Interviewer: The starting design is a nanobody against an RNA-binding protein from unclassified Candidatus Omnitrophota, possibly a single domain of it.

Target: MKKKATPISEVLKSVFTELENRKLSSQEEIEGLWKSLVGEAGFKHSRPKSLKKNVLTVSVDSSTWMQELAMRKRQLLKGLKRDLGKDRISEIQFRIGEF

Starting nanobody: QVQLVESGGGLVQAGGSLRLSCGASGTTVSRYFMGWYRQASGKQRELVASIARSGIIGYADSVKGRFTISRDNAKNTVYLQMNSLKPEDTAVYYCKAHLWGSSGDIYYWGQGTQVTVSS

Predicted complex (target, then binder):
């Protein structure tokens, strides 16, 4: 029984696509957690951008919202630690920036 | 050893409903951040619904109000109830379990179940 031959270019594309899907970052998952913690209004004005060396960097689009979220930093960090693990995240850093 | 198996996909008319199940073996779903992803032909895989270890639930804006994620720890299963289905919901749906860790994350993917919504 013979199987239909697949061009090498199609096989390589399929392998690279699957490798990318297996490496799918946790960015959307962290965004979802963040949205739940800050609410719809907070999510319109802030976005997590990276989690490196246990620091979550969050872009915020105004100084007013940065002040609002900074006042809640300990509460937000406690919520993140509950779901990510306290060894995975130790600090939130807010930056003014577009997203 | 750890295995996730999705089921419940199929062909349904627009406006209809489907319930997807993700059964786990070799582990317990409550240990994980559980997510439902979907991938339409030619598109990147996207997260549509999630339930965190603590029970915090999140939804993509495109499905909010129509889809409901839930977790039944006794049955070791995560569900995605999909109501008011639209043709743009057509995709392969995947279950993902994500275990966060200090020296690296571990995650498992199911093999996927096809959902096709006809107009």
């Amino acid at each position: 029984m013979k199987k239909k031959a697949t061009p090498i270019s199609e096989v390589l594309k399929s392998v690279f696509t699957e490798l990318e899907n297996r490496k799918l970052s946790s960015q959307e998952e962290i965004e979802g957690l963040w949205k739940s913690l800050v609410g719809e209004a907070g999510f319109k004005h802030s976005r997590p951008k990276s989690l490196k060396k246990n620091v979550l960097t969050v872009s915020v689009d105004s100084s007013t919202w940065m002040q609002e979220l900074a006042m809640r930093k300990r509460q937000l960090l406690k919520g993140l630690k509950r779901d990510l693990g306290k060894d995975r995240i130790s600090e939130i850093q807010f930056r003014i920036g577009e997203f | 050893q750890v295995q996730l198996v999705e089921s419940g996909g199929g062909l349904v008319q627009a406006g209809g409903s489907l319930r997807l199940s993700c059964g786990a073996s070799g582990t317990t779903v409550s240990r994980y951040f559980m997510g439902w992803y979907r991938q339409a032909s030619g598109k990147q895989r996207e997260l549509v619904a999630s339930i965190a270890r603590s029970g915090i639930i999140g939804y993509a804006d495109s499905v909010k109000g129509r889809f409901t994620i839930s977790r039944d720890n006794a049955k070791n299963t995560v569900y995605l109830q999909m109501n008011s289905l639209k043709p743009e919901d057509t995709a392969v749906y995947y279950c993902k379990a994500h275990l966060w860790g200090s020296s690296g994350d571990i995650y498992y993917w199911g093999q996927g179940t096809q959902v096709t919504v006809s107009s």

How does it sit?

Designer: Mostly against helices. Numbering each chain sequentially, binder Tyr37, Lys96 and His98 converge on target Glu29, while CDR2 meets target Asp83. In CDR3, Trp100 rests on target Ser26, Ile30 and Leu84, and Asp105 pairs with target Arg88. All structures and outcomes here are model predictions, not experimental findings.

Interviewer: What does the replacement Phe33→Met do in the binder's CDR1?

Designer: Predicted affinity decreases sharply. The ring lies against target Glu29 and Leu33, and with methionine no reliable pose emerges. A flexible chain may be a poor substitute for that flat surface.

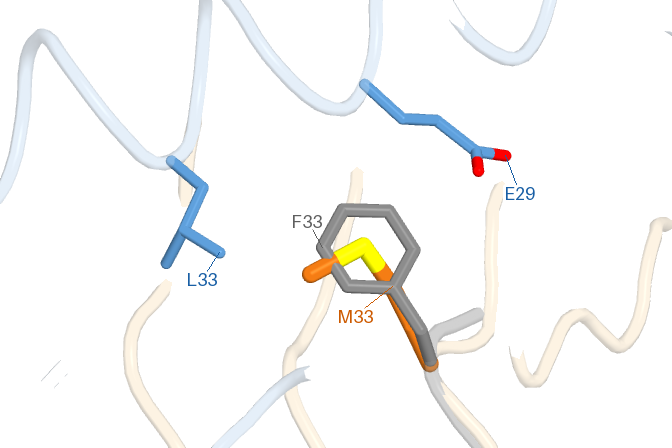
Phe33→Met near target Glu29 and Leu33, with the old side chain gray, the new one orange and target residues blue. These views use one predicted model apiece and draw its polar contacts as dashes; some don't hold up in repeat predictions, and the text doesn't count them.

Interviewer: And Asp105→Ala with Tyr107→Asp, in CDR3?

Designer: This candidate shows a large decrease in predicted affinity. Asp105's salt bridge to target Arg88 is removed, as is a ring grazing target Arg22. The pose becomes uncertain, and either replacement could be responsible.

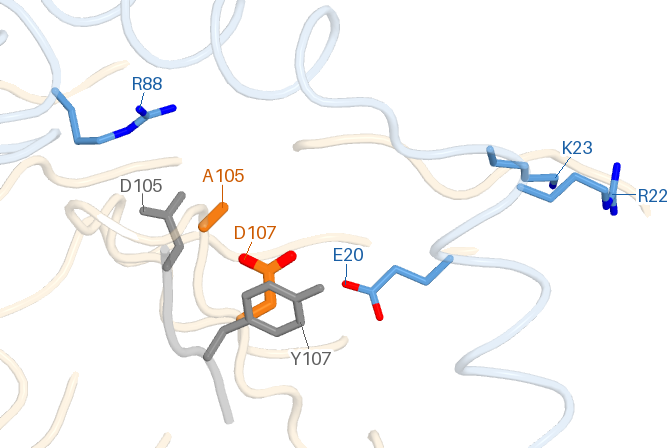
Asp105→Ala and Tyr107→Asp near target Arg22 and Arg88.

Interviewer: What about Tyr107→Met alone?

Designer: Predicted affinity increases, making this the parent sequence. Where tyrosine only brushes target Arg22, methionine packs against it, probably by conforming to arginine's hydrocarbon stem.

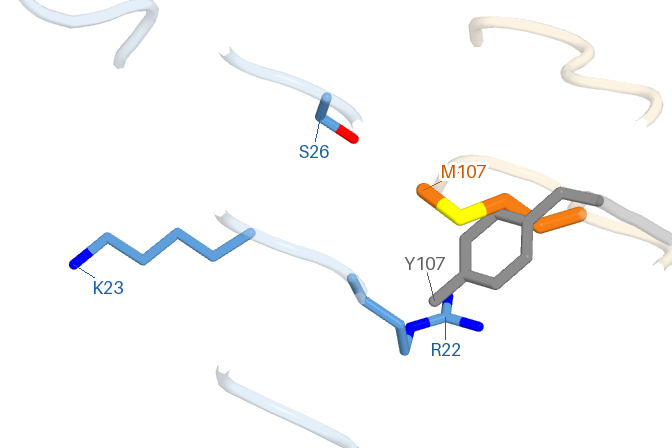
Tyr107→Met near target Arg22 and Ser26.

Interviewer: Arg53→Glu, in CDR2?

Designer: Expected affinity decreases steeply. Arg53 hydrogen-bonds with target Asp83 through backbone atoms, whereas the candidate has no dependable pose. Placing one acid near another plausibly causes repulsion.

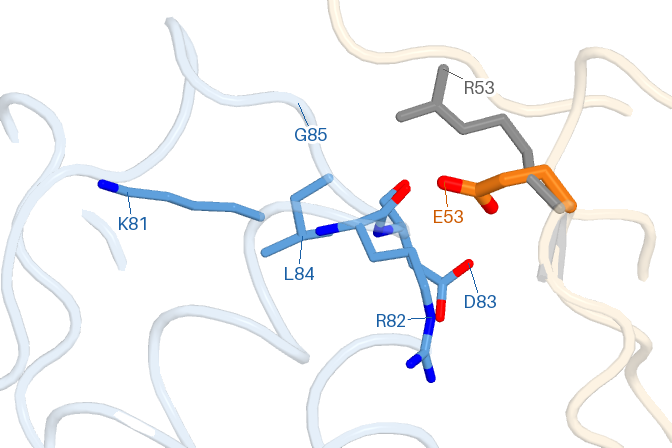
Arg53→Glu laid onto the earlier pose, near target Arg82 and Asp83.

Interviewer: How do Lys96→Thr and Ser102→Tyr fare together in CDR3?

Designer: They greatly decrease predicted affinity. Lys96 hydrogen-bonds to target Ser25 and pairs with target Glu29, while Ser102 touches target Asp87. Threonine lacks lysine's reach and charge, and tyrosine adds bulk; either might explain why no convincing pose remains.

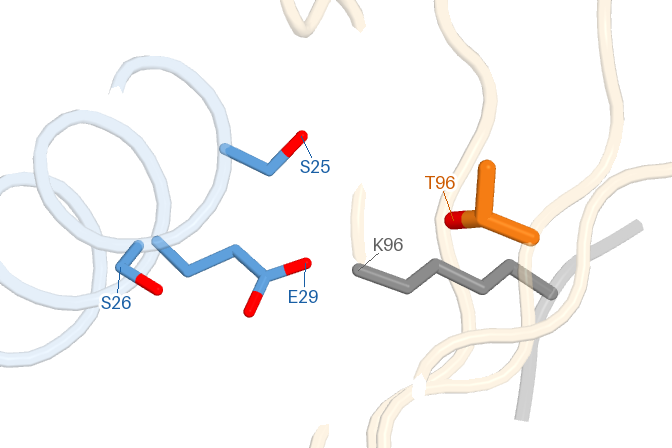
Lys96→Thr near target Ser25 and Glu29.

Interviewer: Ile56→Thr, in CDR2?

Designer: Predicted affinity increases, and Thr56 joins the parent sequence. Isoleucine skims target Ser36, Arg82 and Asp83; threonine, also branched but bearing a hydroxyl, hydrogen-bonds to that aspartate. Binder His98 also gains contact with target Ser26, though binder Arg53 loses a backbone hydrogen bond.

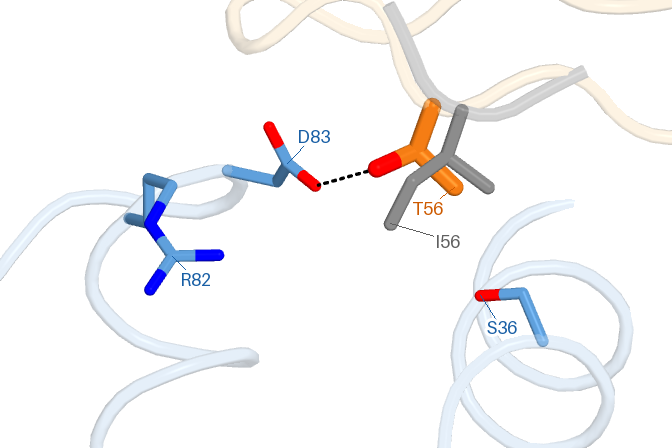
Ile56→Thr near target Ser36, Arg82 and Asp83.

Interviewer: Suppose Thr56→Ile comes with Leu99→Asn in CDR3.

Designer: Computed affinity decreases. Position 56 trades its bond to target Asp83 for packing on target Leu33, and binder Gly101 loses a backbone bond to target Arg88. Neither residue at 99 makes steady contact. The lost hydroxyl fits the previous result, although Asn99 could contribute.

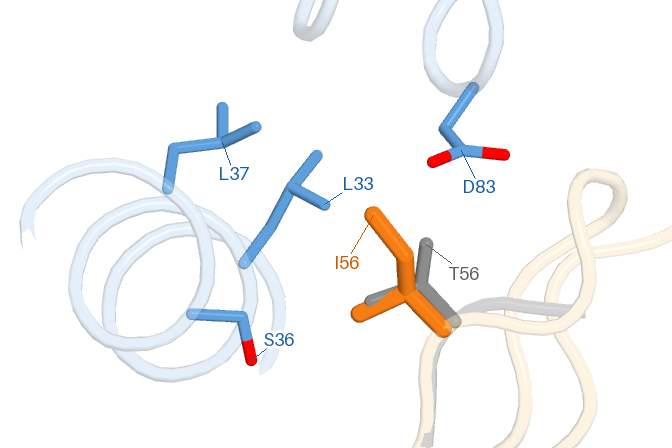
Thr56→Ile near target Leu33 and Asp83.

Interviewer: What follows from Ser102→Glu?

Designer: A decrease in predicted affinity. Serine sits against target Asp87, so glutamate brings two negative charges close together, likely at a cost. Binder His98 also slips off target Ser26.

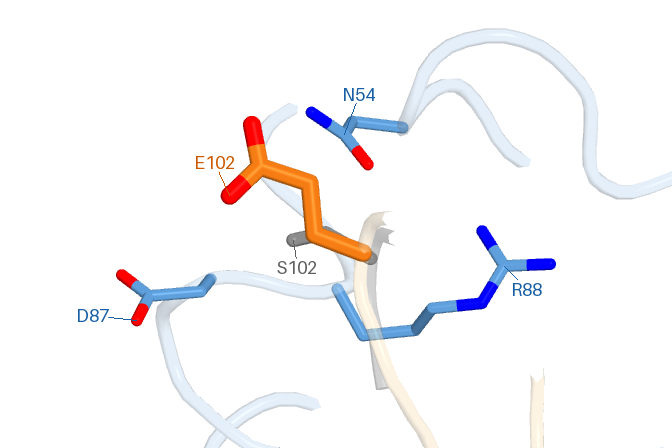
Ser102→Glu near target Asp87 and Arg88.

Interviewer: And Ser54→Val, in CDR2?

Designer: Modelled affinity decreases markedly. Serine touches target Arg82 and bonds to target Asp83 through both side chain and backbone. Valine leaves the pose unresolved, perhaps because it is bulkier and has no hydroxyl.

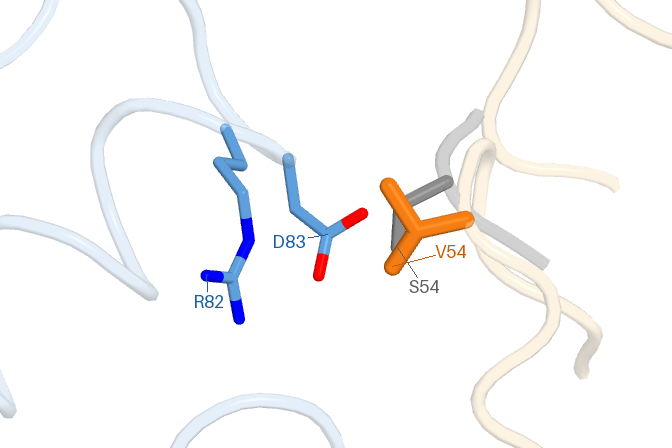
Ser54→Val near target Arg82 and Asp83.

Interviewer: Thr56→Asn with Met107→Trp?

Designer: For that pair, predicted affinity decreases. Asparagine, though polar, misses threonine's bond to target Asp83, while tryptophan packs against target Arg22 as methionine does. Binder Trp100 and Gly101 lose contacts too, and the two replacements' effects cannot be separated.

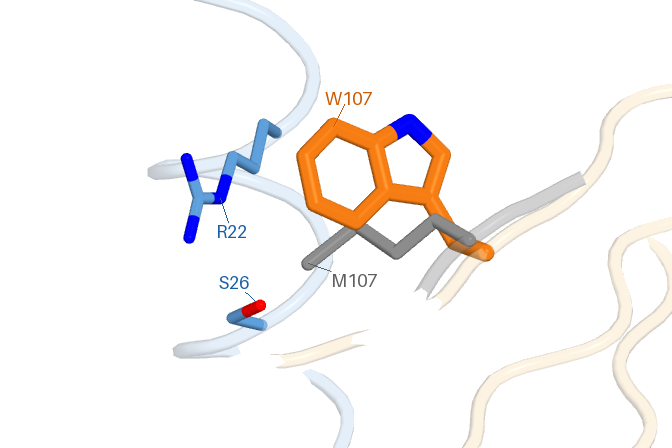
Met107→Trp near target Arg22 and Ser26.

Interviewer: What happens with Trp100→Phe?

Designer: Predicted affinity holds about level, so the parent sequence stays. Phenylalanine lets go of target Ser26 but still covers Ile30, Leu84 and Arg88 there, suggesting that a smaller ring suffices.

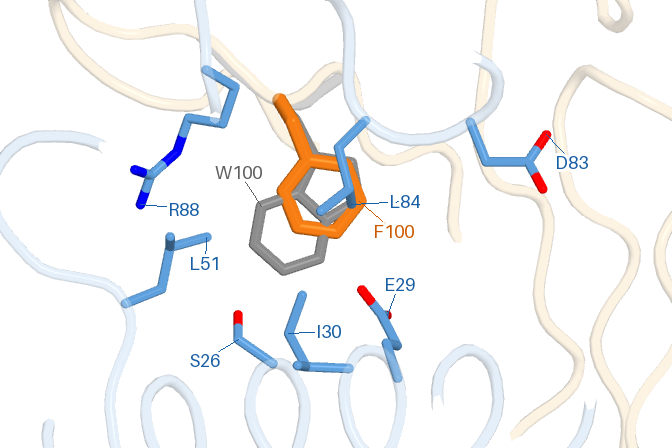
Trp100→Phe near target Ser26, Ile30, Leu84 and Arg88.

Interviewer: And Arg53→Phe with Trp100→Ser?

Designer: The predicted decrease in affinity is large. In the parent sequence, Arg53 lightly touches target Lys81 through Gly85, and Trp100 covers target Ile30 and Leu84. The candidate has no trustworthy pose. Serine probably leaves that patch bare, but Phe53 may also matter.

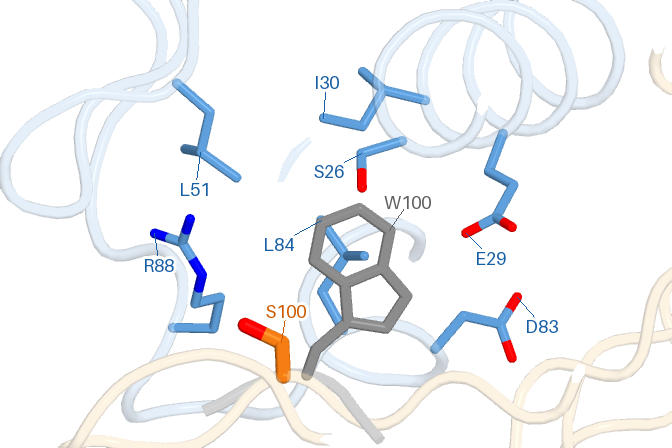
Trp100→Ser laid onto the earlier pose, near target Ile30 and Leu84.

Interviewer: How about Ser102→Arg?

Designer: Expected affinity is essentially unchanged, and Ser102 stays. Arginine touches target Asp87 as serine does, without forming a salt bridge. A nearby opposite charge does not guarantee a gain.

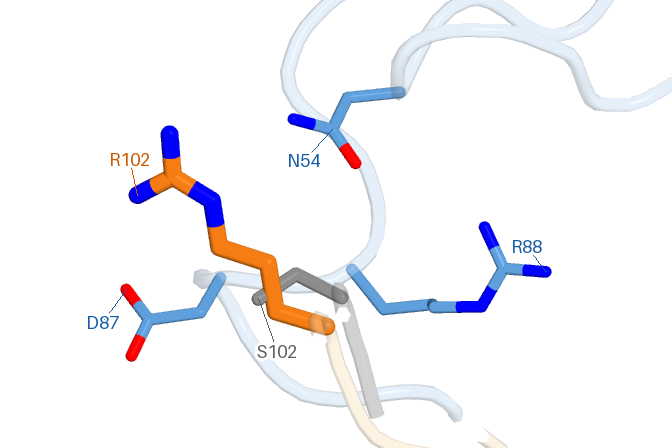
Ser102→Arg near target Asp87 and Arg88.

Interviewer: Lys96→His with Met107→Gln?

Designer: Predicted affinity hardly moves, and neither is kept. Histidine offers target Glu29 a hydrogen bond instead of a salt bridge and drops the bond to target Ser25. Glutamine still packs on target Arg22, adding bonds to its backbone and to target Ser26. Gains and losses may cancel.

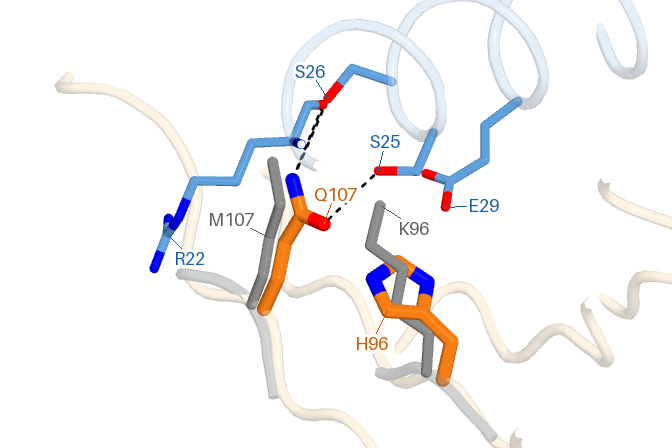
Lys96→His and Met107→Gln near target Arg22, Ser25, Ser26 and Glu29.

Interviewer: What of Ala52→Trp in CDR2, together with Trp100→Arg?

Designer: Predicted affinity increases greatly, and both enter the parent sequence. Alanine touches only target Asp83, whereas Trp52 spans target Glu29, Leu33, Asp83 and Leu84; binder Phe33 gives up its leucine contact. Arg100 leaves target Ile30 but keeps Leu84 and Arg88, hydrogen-bonds to Ser26 and forms a salt bridge with Glu29. Broader packing and charge pairing could both help, and this candidate cannot apportion the credit.

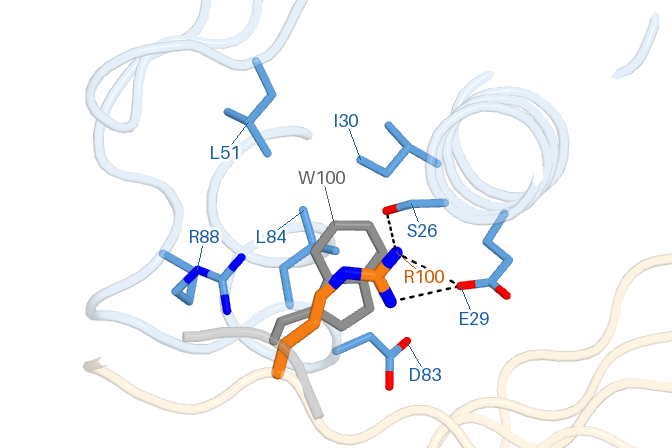
Trp100→Arg near target Ser26, Glu29, Leu84 and Arg88.

Interviewer: Gly104→Ala, in CDR3?

Designer: That decreases predicted affinity substantially. Glycine just grazes target Arg88 and alanine makes no lasting contact, yet binder Arg100 loses its bonds to target Ser26 and Glu29. The loop may need a backbone shape that glycine adopts more easily.

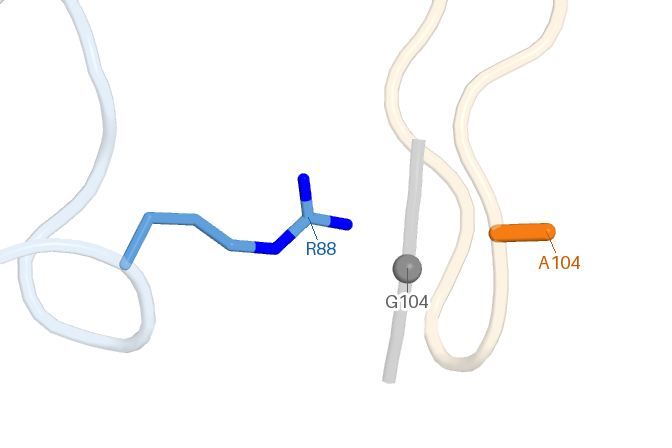
Gly104→Ala near target Arg88.

Interviewer: What does Arg100→Ser do?

Designer: Computed affinity decreases sharply. Serine hydrogen-bonds to target Arg88 but no longer reaches target Ser26, Glu29 or Leu84. Binder Gly101 and Asp105 also lose their bonds to that arginine, so Arg100 seems to help position the loop.

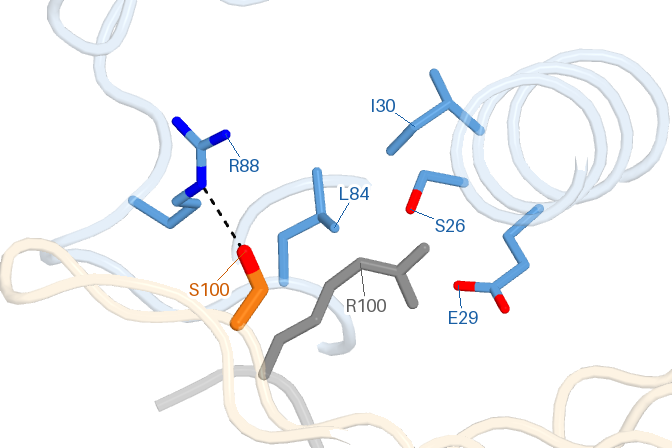
Arg100→Ser near target Ser26, Glu29 and Arg88.

Interviewer: And Arg100→Asp?

Designer: Predicted affinity decreases, though less than with serine. Aspartate loses arginine's bonds and merely skirts target Arg88, and binder Asp105's salt bridge goes. Binder Tyr32 gains contacts with target Leu84, which may soften the loss. Charge alone does not explain the order.

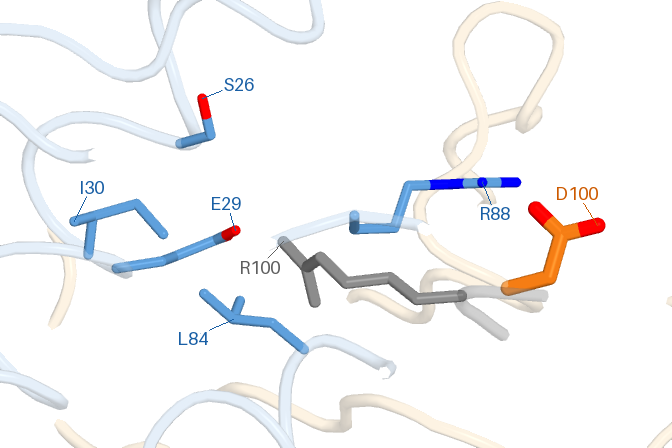
Arg100→Asp near target Glu29, Leu84 and Arg88.

Interviewer: Thr56→Tyr with Tyr59→Arg, in CDR2?

Designer: Together they bring a steep decrease in predicted affinity, with no credible pose. A bulky ring replaces the threonine bonded to target Asp83, and a positive charge replaces the tyrosine brushing target Lys35. Crowding, repulsion or both could be at work.

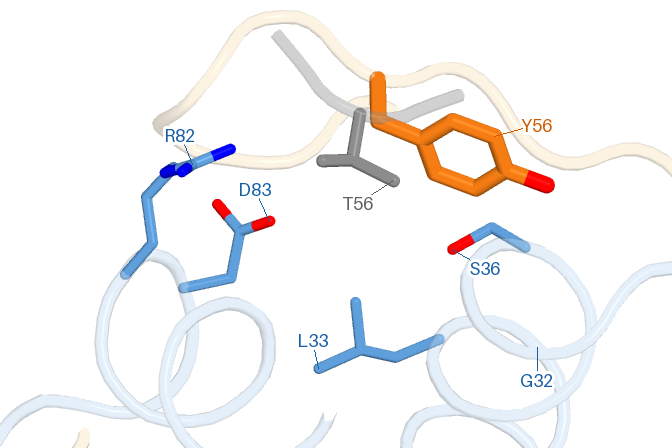
Thr56→Tyr near target Leu33, Ser36 and Asp83.

Interviewer: Which design comes out best overall?

Designer: The one carrying Ala52→Trp, Ile56→Thr, Trp100→Arg and Tyr107→Met. Its predicted affinity is far above the start's, and its interface is modelled with confidence.

Final nanobody: QVQLVESGGGLVQAGGSLRLSCGASGTTVSRYFMGWYRQASGKQRELVASIWRSGTIGYADSVKGRFTISRDNAKNTVYLQMNSLKPEDTAVYYCKAHLRGSSGDIMYWGQGTQVTVSS

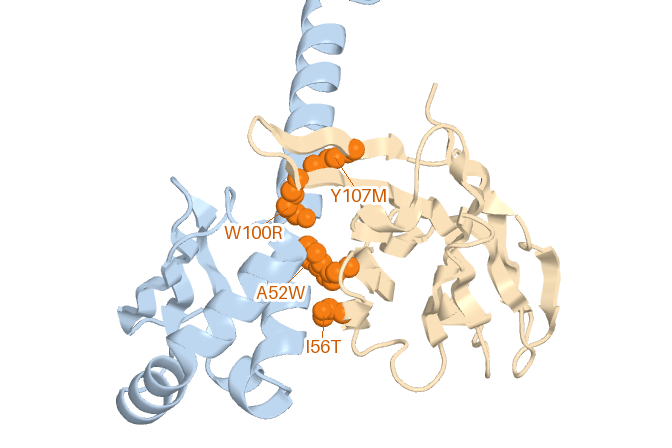
The final complex, target pale blue and binder pale orange, with side chains that differ from the start as orange spheres.

Interviewer: So what does this target want from a binder?

Designer: The predictions favor surrounding its two acids, Glu29 and Asp83. Around the first, the binder places Phe33 for packing and Tyr37, Lys96, His98 and Arg100 for hydrogen bonds and salt bridges. The second suits small hydroxyl side chains at binder 54 and 56. A broad ring at binder 52, seen only alongside Arg100, covers target Leu33 and Leu84.

At the edges, the favored design has flexible Met107 against target Arg22, keeps Gly104, and pairs Asp105 with target Arg88. Its framework Asp61 and Lys64 pair with target Lys35 and Glu40, though neither is varied here.

The predictions argue against acids at binder 53 or 102, a short side chain at 100, losing the ring at 33 or the hydroxyls at 54 and 56, and adding even a methyl group at 104.